# Mutating a minibinder against a TonB domain protein

The target is a TonB C-terminal domain-containing protein from Novosphingobium.

Target sequence: MMKTAKTLALGLFAAACVAGPAHAQSVDWIRQVTRTIASKQTYPKAAQARGEEGTAKVKIYVAASGAVERAELVTPSGSTSLDREALALPSRTGSVPPPPGGATSVTVPITWKLL

Starting binder: SAELPLISDERVERLAREFGDAFGFDPERPGPESRNRYSTMYNLLLIMSEEDFRAFRAFVRRARQ

Predicted starting complex, target first:
Amino acid sequence: MMKTAKTLALGLFAAACVAGPAHAQSVDWIRQVTRTIASKQTYPKAAQARGEEGTAKVKIYVAASGAVERAELVTPSGSTSLDREALALPSRTGSVPPPPGGATSVTVPITWKLL
Amino acid sequence: SAELPLISDERVERLAREFGDAFGFDPERPGPESRNRYSTMYNLLLIMSEEDFRAFRAFVRRARQ
Repeated sequence: MMKTAKTLALGLFAAACVAGPAHAQSVDWIRQVTRTIASKQTYPKAAQARGEEGTAKVKIYVAASGAVERAELVTPSGSTSLDREALALPSRTGSVPPPPGGATSVTVPITWKLL
Repeated sequence: SAELPLISDERVERLAREFGDAFGFDPERPGPESRNRYSTMYNLLLIMSEEDFRAFRAFVRRARQ
């Protein structure tokens, strides 16, 4: 019971996040992009050890294919370690759902939170 | 470009703790993997639509009953 509910909850959580329509440069597409990137984030060990948390806003340039071309920091998180990860993360993700309107840029928040 | 509306930190933190209680996730468990999973979950909740957030919250709360 508990193991089954745990697995279903994680699967349902991921599935619910993916189900949005992808027809335009809408809030739904931006959410899908942000979710794809967030699912691959890591918490840098230096930032964890120092108790650092925050939100970086990163502008991501996306090709018509969905390939991530580059990223630039718009709003720093307050942590150098988190900002480095924020800049590296979009490229490490590789691709996002293709933008419906062709090549574009999008600013996404990436949040690191400790208990 | 458009900005993504976020769920408030208070609501996200509350639901993350309720999820942990319901499904045996211990956010105080030591180790970088546990802290990484919590941070990822927190961020994914933060970026939900209001509709999806409320639906997931209802699911979590029913699982605790």

Every structure here is a computer model, and every binding outcome is a prediction drawn from those models.

## F19->Y and R35->E

The binder's F19, in helix 1, packs against target A9, and its R35, in helix 2, hydrogen-bonds to target Q48. What happens to predicted affinity with F19->Y and R35->E?

Result: It falls sharply.

Y19 finds no steady partner, and E35 lies against target L114 and L115. Trading a hydrogen bond for an acid beside leucines may be costly, though either mutation could be responsible.

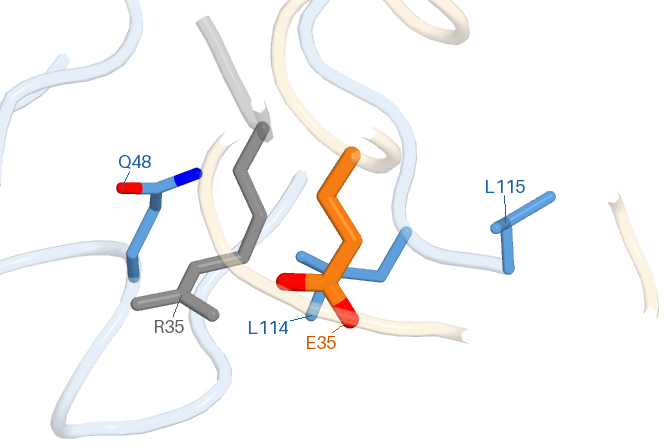
R35->E near target Q48, L114 and L115, with the old side chain gray, the new one orange and target residues blue. These views use one predicted model apiece and draw its polar contacts as dashes; the discussion ignores those that don't recur across predictions.

## D21->A and Y38->L

D21 in helix 1 has no steady target contact, while Y38 in helix 2 rests on target K113, L114 and L115. Quick check on D21->A with Y38->L: predicted gain, loss, or wash?

Result: Gain. This variant becomes the incumbent.

A21 makes no steady contact either, and L38 only grazes target L115, so contacts don't explain the improvement. Alanine and leucine both favor helices, which may steady the binder.

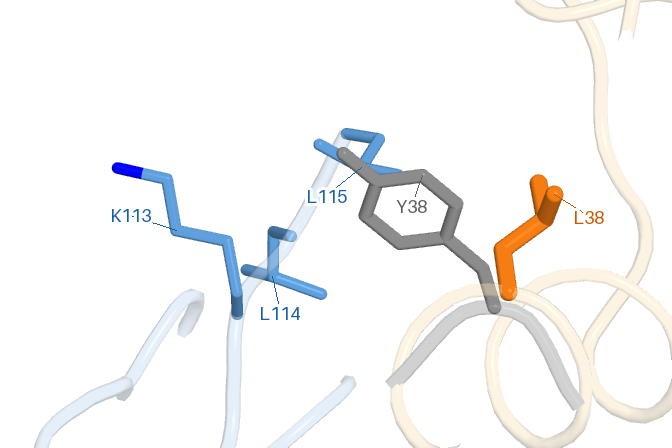
Y38->L beside target K113, L114 and L115.

## L4->M and S39->R

L4, in the binder's opening loop, packs against target I30, R31 and T34. S39 in helix 2 touches target Y43 and hydrogen-bonds to the backbone of target K113. Do L4->M and S39->R improve the modeled binder?

Result: It appears not; predicted binding is much worse.

The variant has no reliable docked position. Arginine may be too long for a site where serine reaches the target backbone, but the methionine could also contribute.

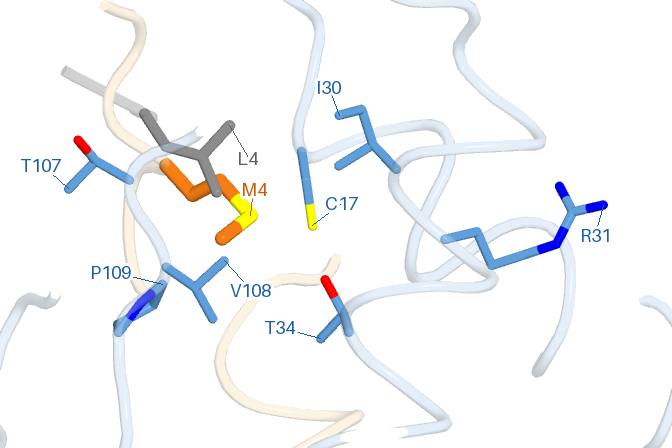
L4->M with target residues including I30, R31 and T34.

## A2->W and E13->Y

A2 in the opening loop brushes target I30, and E13 in helix 1 packs against target L115. Can the A2->W, E13->Y variant out-bind the incumbent in the model?

Result: No, it roughly ties, and the incumbent stays.

W2 covers target V27 and I30, while Y13 keeps the L115 contact. Both sites seem to have room for a ring, but the extra packing brings no evident benefit.

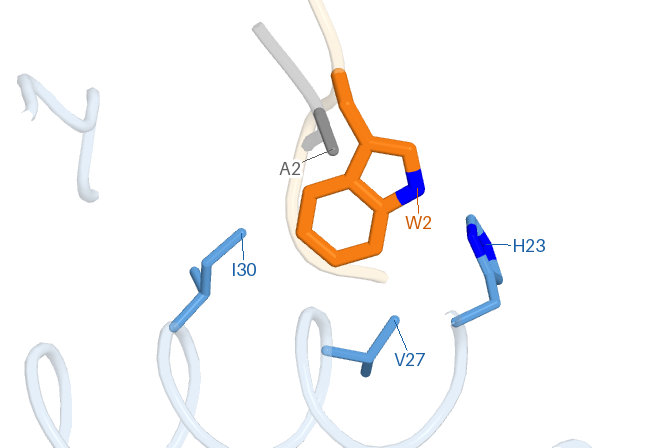
A2->W near target H23, V27 and I30.

## A2->I and M48->E

A2 lightly touches target I30, and M48, just past helix 2, lightly touches target R31. Are A2->I and M48->E predicted to strengthen or weaken binding?

Result: To weaken it greatly.

No dependable complex emerges. Position 2 has accepted tryptophan, so suspicion leans toward E48, whose charge may disturb the binder's own packing.

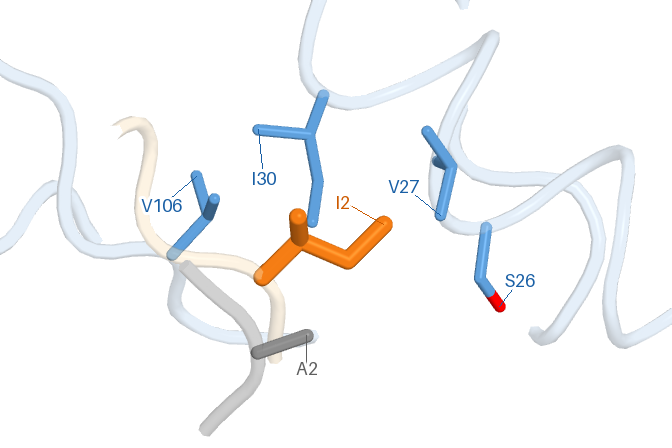
A2->I near target V27 and I30, with the variant laid onto the earlier design's pose.

## P5->Q and L45->W

P5 in the opening loop grazes target R31, and L45 in helix 2 has no steady target contact. How does predicted affinity respond to P5->Q and L45->W?

Result: It drops steeply.

Neither new residue holds a contact, and binder L4 loses target T34. Removing proline may loosen the loop, or tryptophan may crowd the binder's helices.

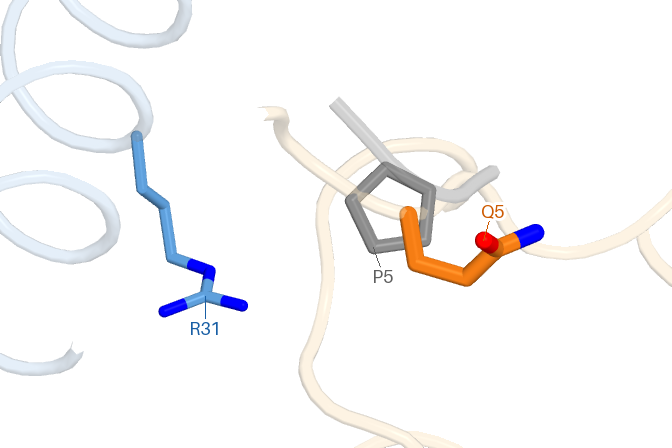
P5->Q next to target R31.

## L4->D and P27->I

L4 sits against target I30, R31 and T34, while P27, in the loop after helix 1, just reaches target L115. L4->D with P27->I: predicted gain, loss, or wash?

Result: A large loss.

The model cannot place this binder with confidence. Short, charged aspartate is probably a poor substitute for leucine's greasy surface, and losing proline may also reshape the other loop.

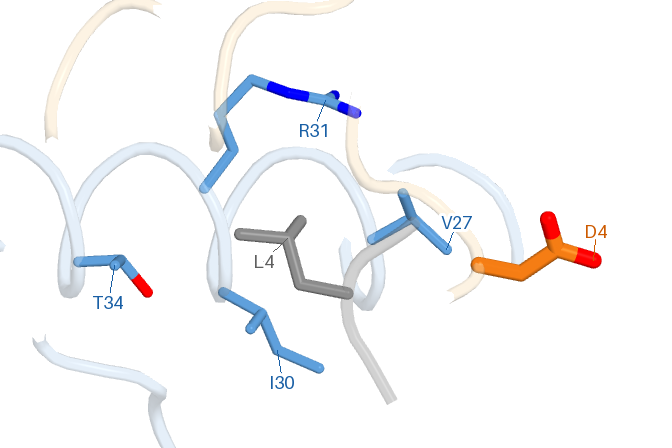
L4->D near target V27, I30, R31 and T34, with the variant laid onto the earlier design's pose.

## P32->H and Y42->N

In helix 2, P32 skims target Q48, and Y42 spans target T111, K113 and L115. Is the binder improved by P32->H and Y42->N?

Result: It appears not; modeled binding worsens badly.

H32 hydrogen-bonds to target Q48 and the Y43 backbone and packs against K45 and Q48, while N42 loses target T111. The new bonds may not repay the loss of a broad aromatic ring over the target's strand.

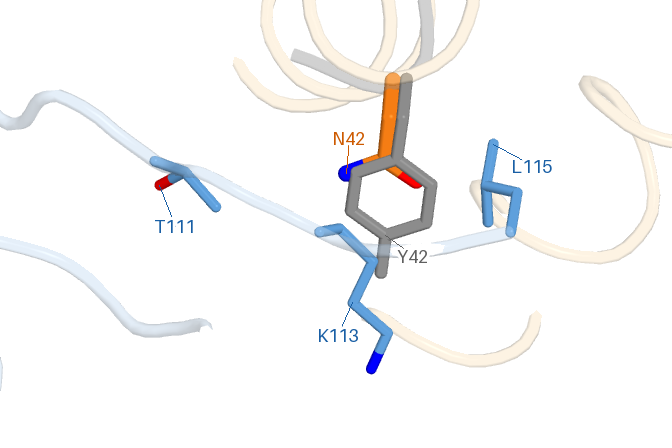
Y42->N beside target T111, K113 and L115.

## P5->R and L44->H

P5 lies at the edge of target R31, and L44 in helix 2 packs against target R35 and A38. Can P5->R with L44->H beat the incumbent's predicted binding?

Result: No, it falls far short.

R5 has no steady contact, and H44 only brushes target R35, A38 and S39. A polar ring probably fits this helix face less well than leucine, though the lost proline may matter too.

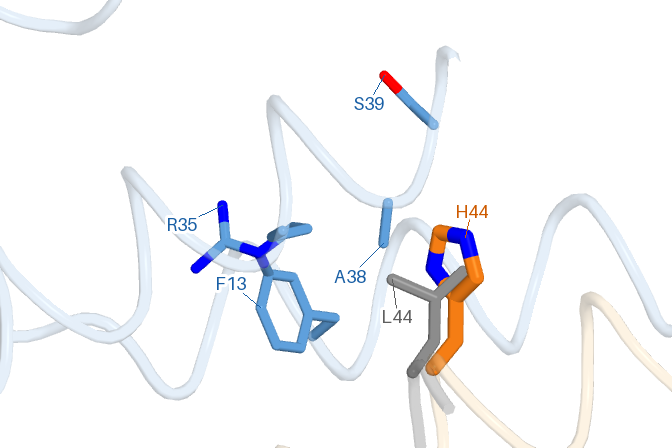
L44->H with target F13, R35, A38 and S39.

## A2->P and G20->A

A2 makes glancing contact with target I30, and G20 in helix 1 has no steady partner. Are A2->P and G20->A expected to strengthen or weaken binding?

Result: To strengthen it. Both join the incumbent.

P2 packs against target I30, which binder L4 gives up, and binder P32 gains a backbone hydrogen bond to target Q48. A20 has no steady contact. Proline restricts a loop and alanine suits a helix better than glycine, so either may help preorganize the binder.

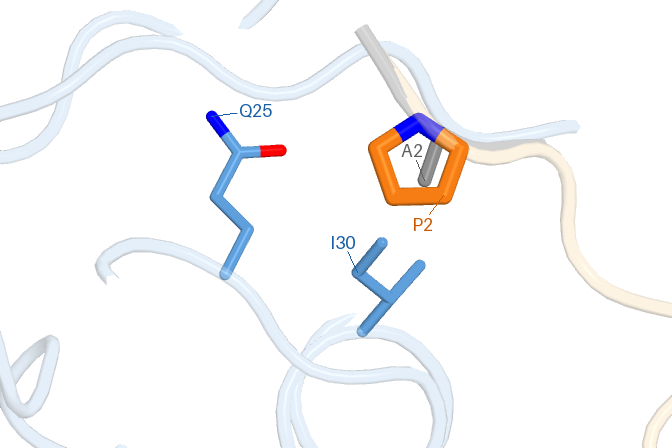
A2->P near target Q25 and I30.

## I47->V and S49->T

I47, ending helix 2, packs against target T34 and R35 and makes a backbone hydrogen bond to target R31. S49, in the following loop, also touches R31. What do I47->V and S49->T do to predicted affinity?

Result: It falls a long way.

T49 keeps its contact. V47 retains the hydrogen bond and target T34 but no longer reaches target R35. That shorter reach may matter, as may threonine's added branch.

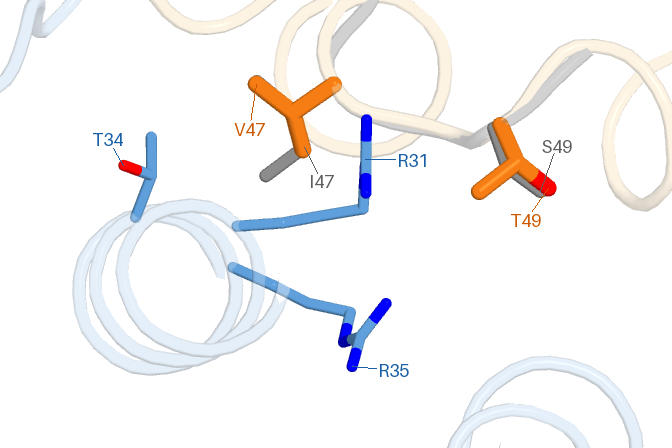
I47->V and S49->T by target R31, T34 and R35, with the old binder laid onto the new pose.

## A16->V and T40->I

A16 in helix 1 grazes target L115, and T40 in helix 2 packs against target Q41. A16->V with T40->I: predicted gain, loss, or wash?

Result: Loss.

V16 now packs against L115 and I40 stays on Q41, so the contacts offer little explanation. Valine is a poorer helix former than alanine, and isoleucine removes a hydroxyl beside a polar partner.

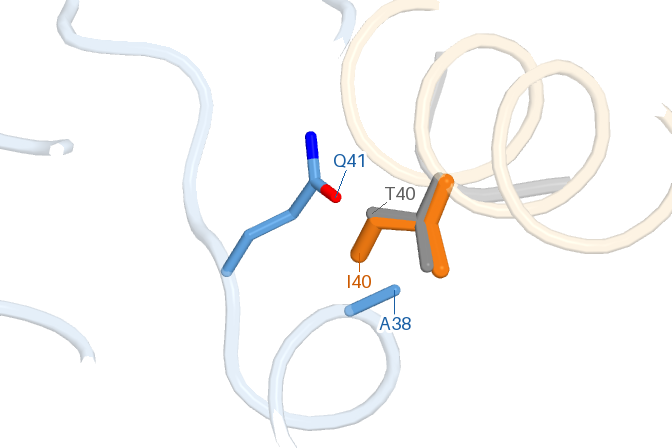
T40->I near target A38 and Q41.

## R35->S and D52->E

The binder's R35 now packs against target Q48, while D52 in helix 3 has no steady target contact. Do R35->S and D52->E improve the binder?

Result: It appears not; predicted binding suffers heavily.

E52 forms a salt bridge with the target's R35, and S35 still touches Q48, but binder P32 loses its hydrogen bond there. The long arginine may help seat this end of helix 2.

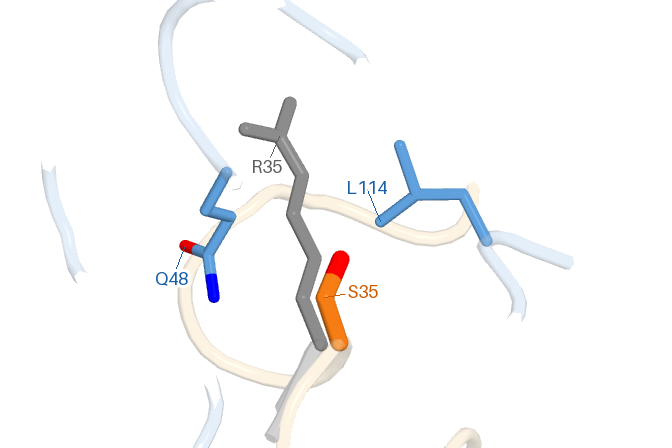
R35->S beside target Q48 and L114.

## R14->A and I47->A

R14 in helix 1 has no steady target contact, whereas I47 meets target R31, T34 and R35. Can the R14->A, I47->A variant out-bind the incumbent in the model?

Result: No, it trails far behind.

Like valine, A47 keeps the backbone bond and target T34 but loses target R35. Reduced packing is a plausible cause, yet R14 might also support the binder's fold.

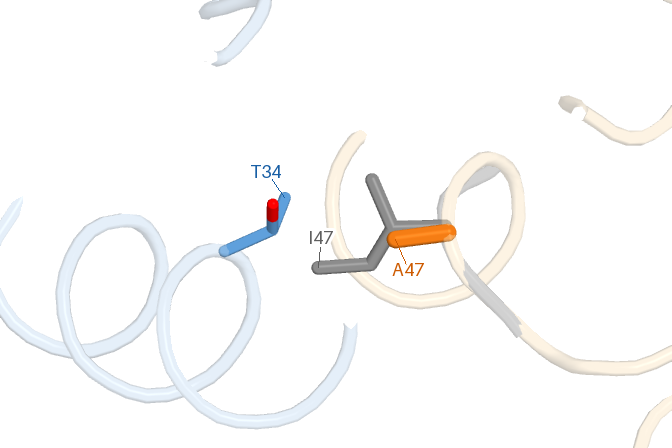
I47->A by target T34, with the old binder laid onto the new pose.

## T40->I and I47->A

T40 rests on target Q41, and I47 on target T34 and R35. Is pairing T40->I with I47->A predicted to strengthen or weaken binding?

Result: To weaken it.

I40 adds a backbone hydrogen bond to Q41, while A47 again misses target R35. The drop is milder than with R14->A, hinting that I47->A was not the whole story there, or that I40 partly compensates.

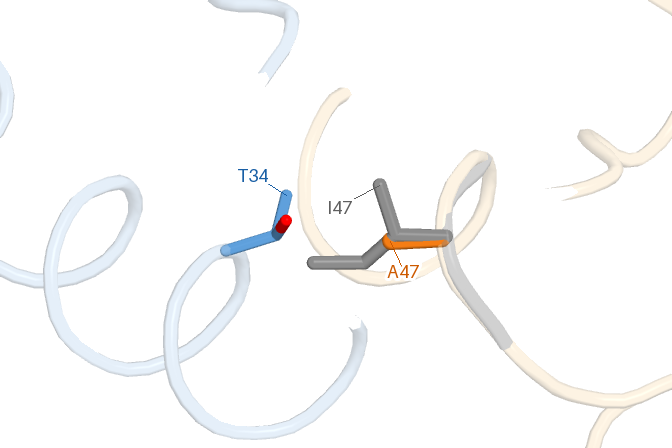
I47->A near target T34, with the old binder laid onto the new pose.

## L4->Y and R35->D

The binder's L4 packs against target R31 and T34, and its R35 against target Q48. Where does predicted affinity go with L4->Y and R35->D?

Result: Sharply down.

Y4 shifts to target I30. D35 hydrogen-bonds to target Q48 and touches Y43 and L114, but binder P32 loses its own bond to Q48. A hydrogen bond from position 35 is apparently not enough, and tyrosine may fit leucine's spot poorly.

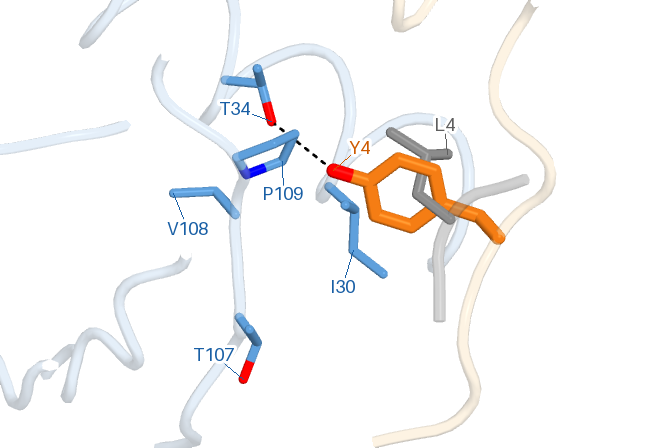
L4->Y near target I30, T34 and P109, with the old binder laid onto the new pose.

## S39->W and Y42->D

S39 touches target Y43 and bonds to the target K113 backbone, and Y42 covers target T111, K113 and L115. S39->W with Y42->D: predicted gain, loss, or wash?

Result: A heavy loss.

There is no trustworthy pose. Tryptophan probably crowds the serine's site, while aspartate strips away a wide packing surface. Either could unseat helix 2.

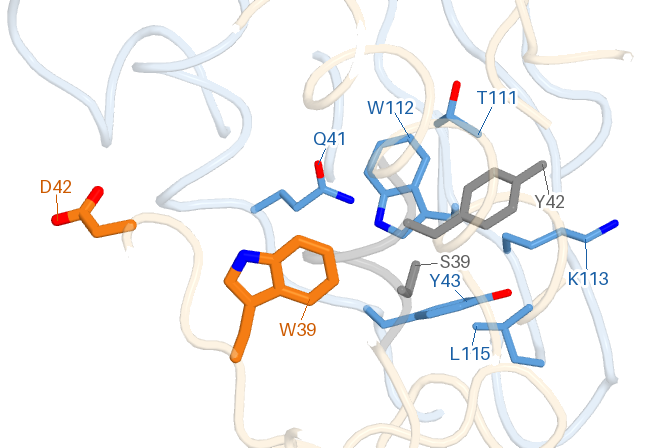
S39->W and Y42->D near target Y43, T111, K113 and L115, with the variant laid onto the earlier design's pose.

## P5->L and R35->M

The binder's P5 now packs against target V27, and its R35 against target Q48. Is the binder improved by P5->L and R35->M?

Result: It appears not; computed binding is far weaker.

L5 holds no steady contact, M35 moves to target L114, and binder P32 loses its bond to Q48. Length without arginine's polar tip may be insufficient, though this variant also gives up the loop's stiff P5.

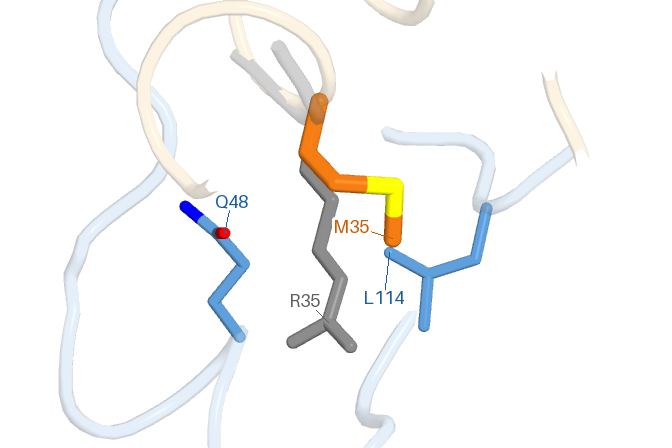
R35->M near target Q48 and L114.

## R35->H and S39->P

The binder's R35 lies against target Q48, and its S39 meets target Y43 and the K113 backbone. Can R35->H with S39->P surpass the incumbent's predicted binding?

Result: No, it falls short by a wide margin.

H35 has no steady contact. P39 still touches Y43 but lacks the hydrogen bond, and binder P32 and N36 lose theirs too. Proline within a helix probably distorts this whole stretch.

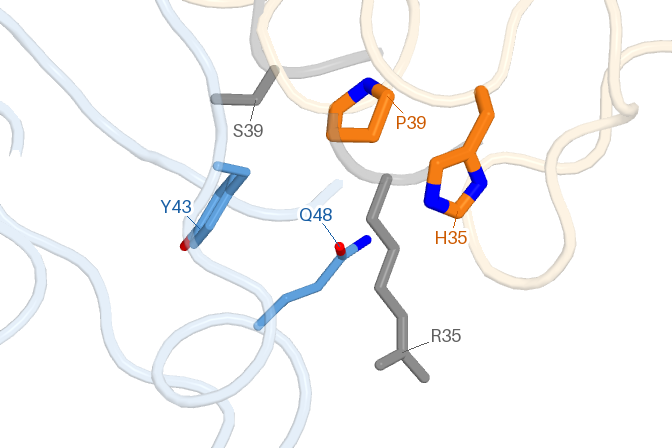
S39->P and R35->H by target Y43 and Q48, with the old binder laid onto the new pose.

## The best design

Final binder: SPELPLISDERVERLAREFAAAFGFDPERPGPESRNRLSTMYNLLLIMSEEDFRAFRAFVRRARQ

It carries A2->P, G20->A, D21->A and Y38->L. Its modeled interface is confident, and it is predicted to bind far better than the starting design.

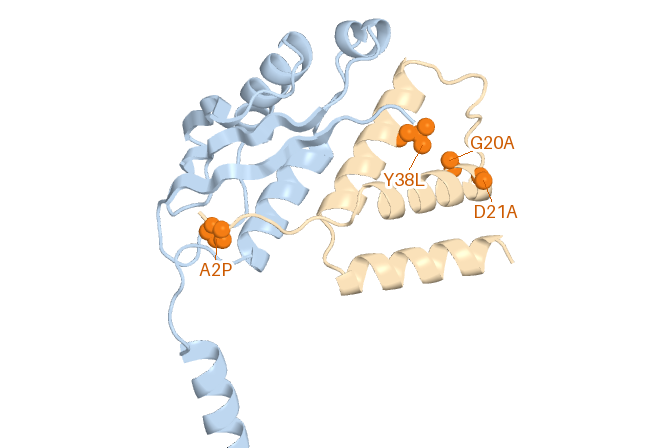
The final complex, with the target pale blue, the binder pale orange and side chains that differ from the start as orange spheres.

## What this target wants

The predictions favor keeping helix 2 as the main binding surface. Because mutations came in pairs, each single-position preference is an inference.

At one end, they favor arginine at binder position 35 beside target Q48, with P32 and N36 bonding to target Q48 and the Y43 backbone. In the middle, they favor a small hydrogen-bonding serine at 39 for the target K113 backbone, threonine at 40 by target Q41, and an aromatic ring at 42 across target T111, K113 and L115. Binder N43 and L46, never mutated, also meet target T111.

Along the target's helix from V27 to A38, the models favor nonpolar side chains: L44, I47, and the opening loop's P2, L4 and P5. Away from the interface, helix-friendly alanines at 20 and 21 accompany the gains.

The predictions argue against replacing binder R35, putting bulk or proline at 39, shrinking 42 or 47, and adding charge at 4 or 48. They also caution against chasing contacts, since several variants gain a hydrogen bond or salt bridge and are still predicted to bind worse.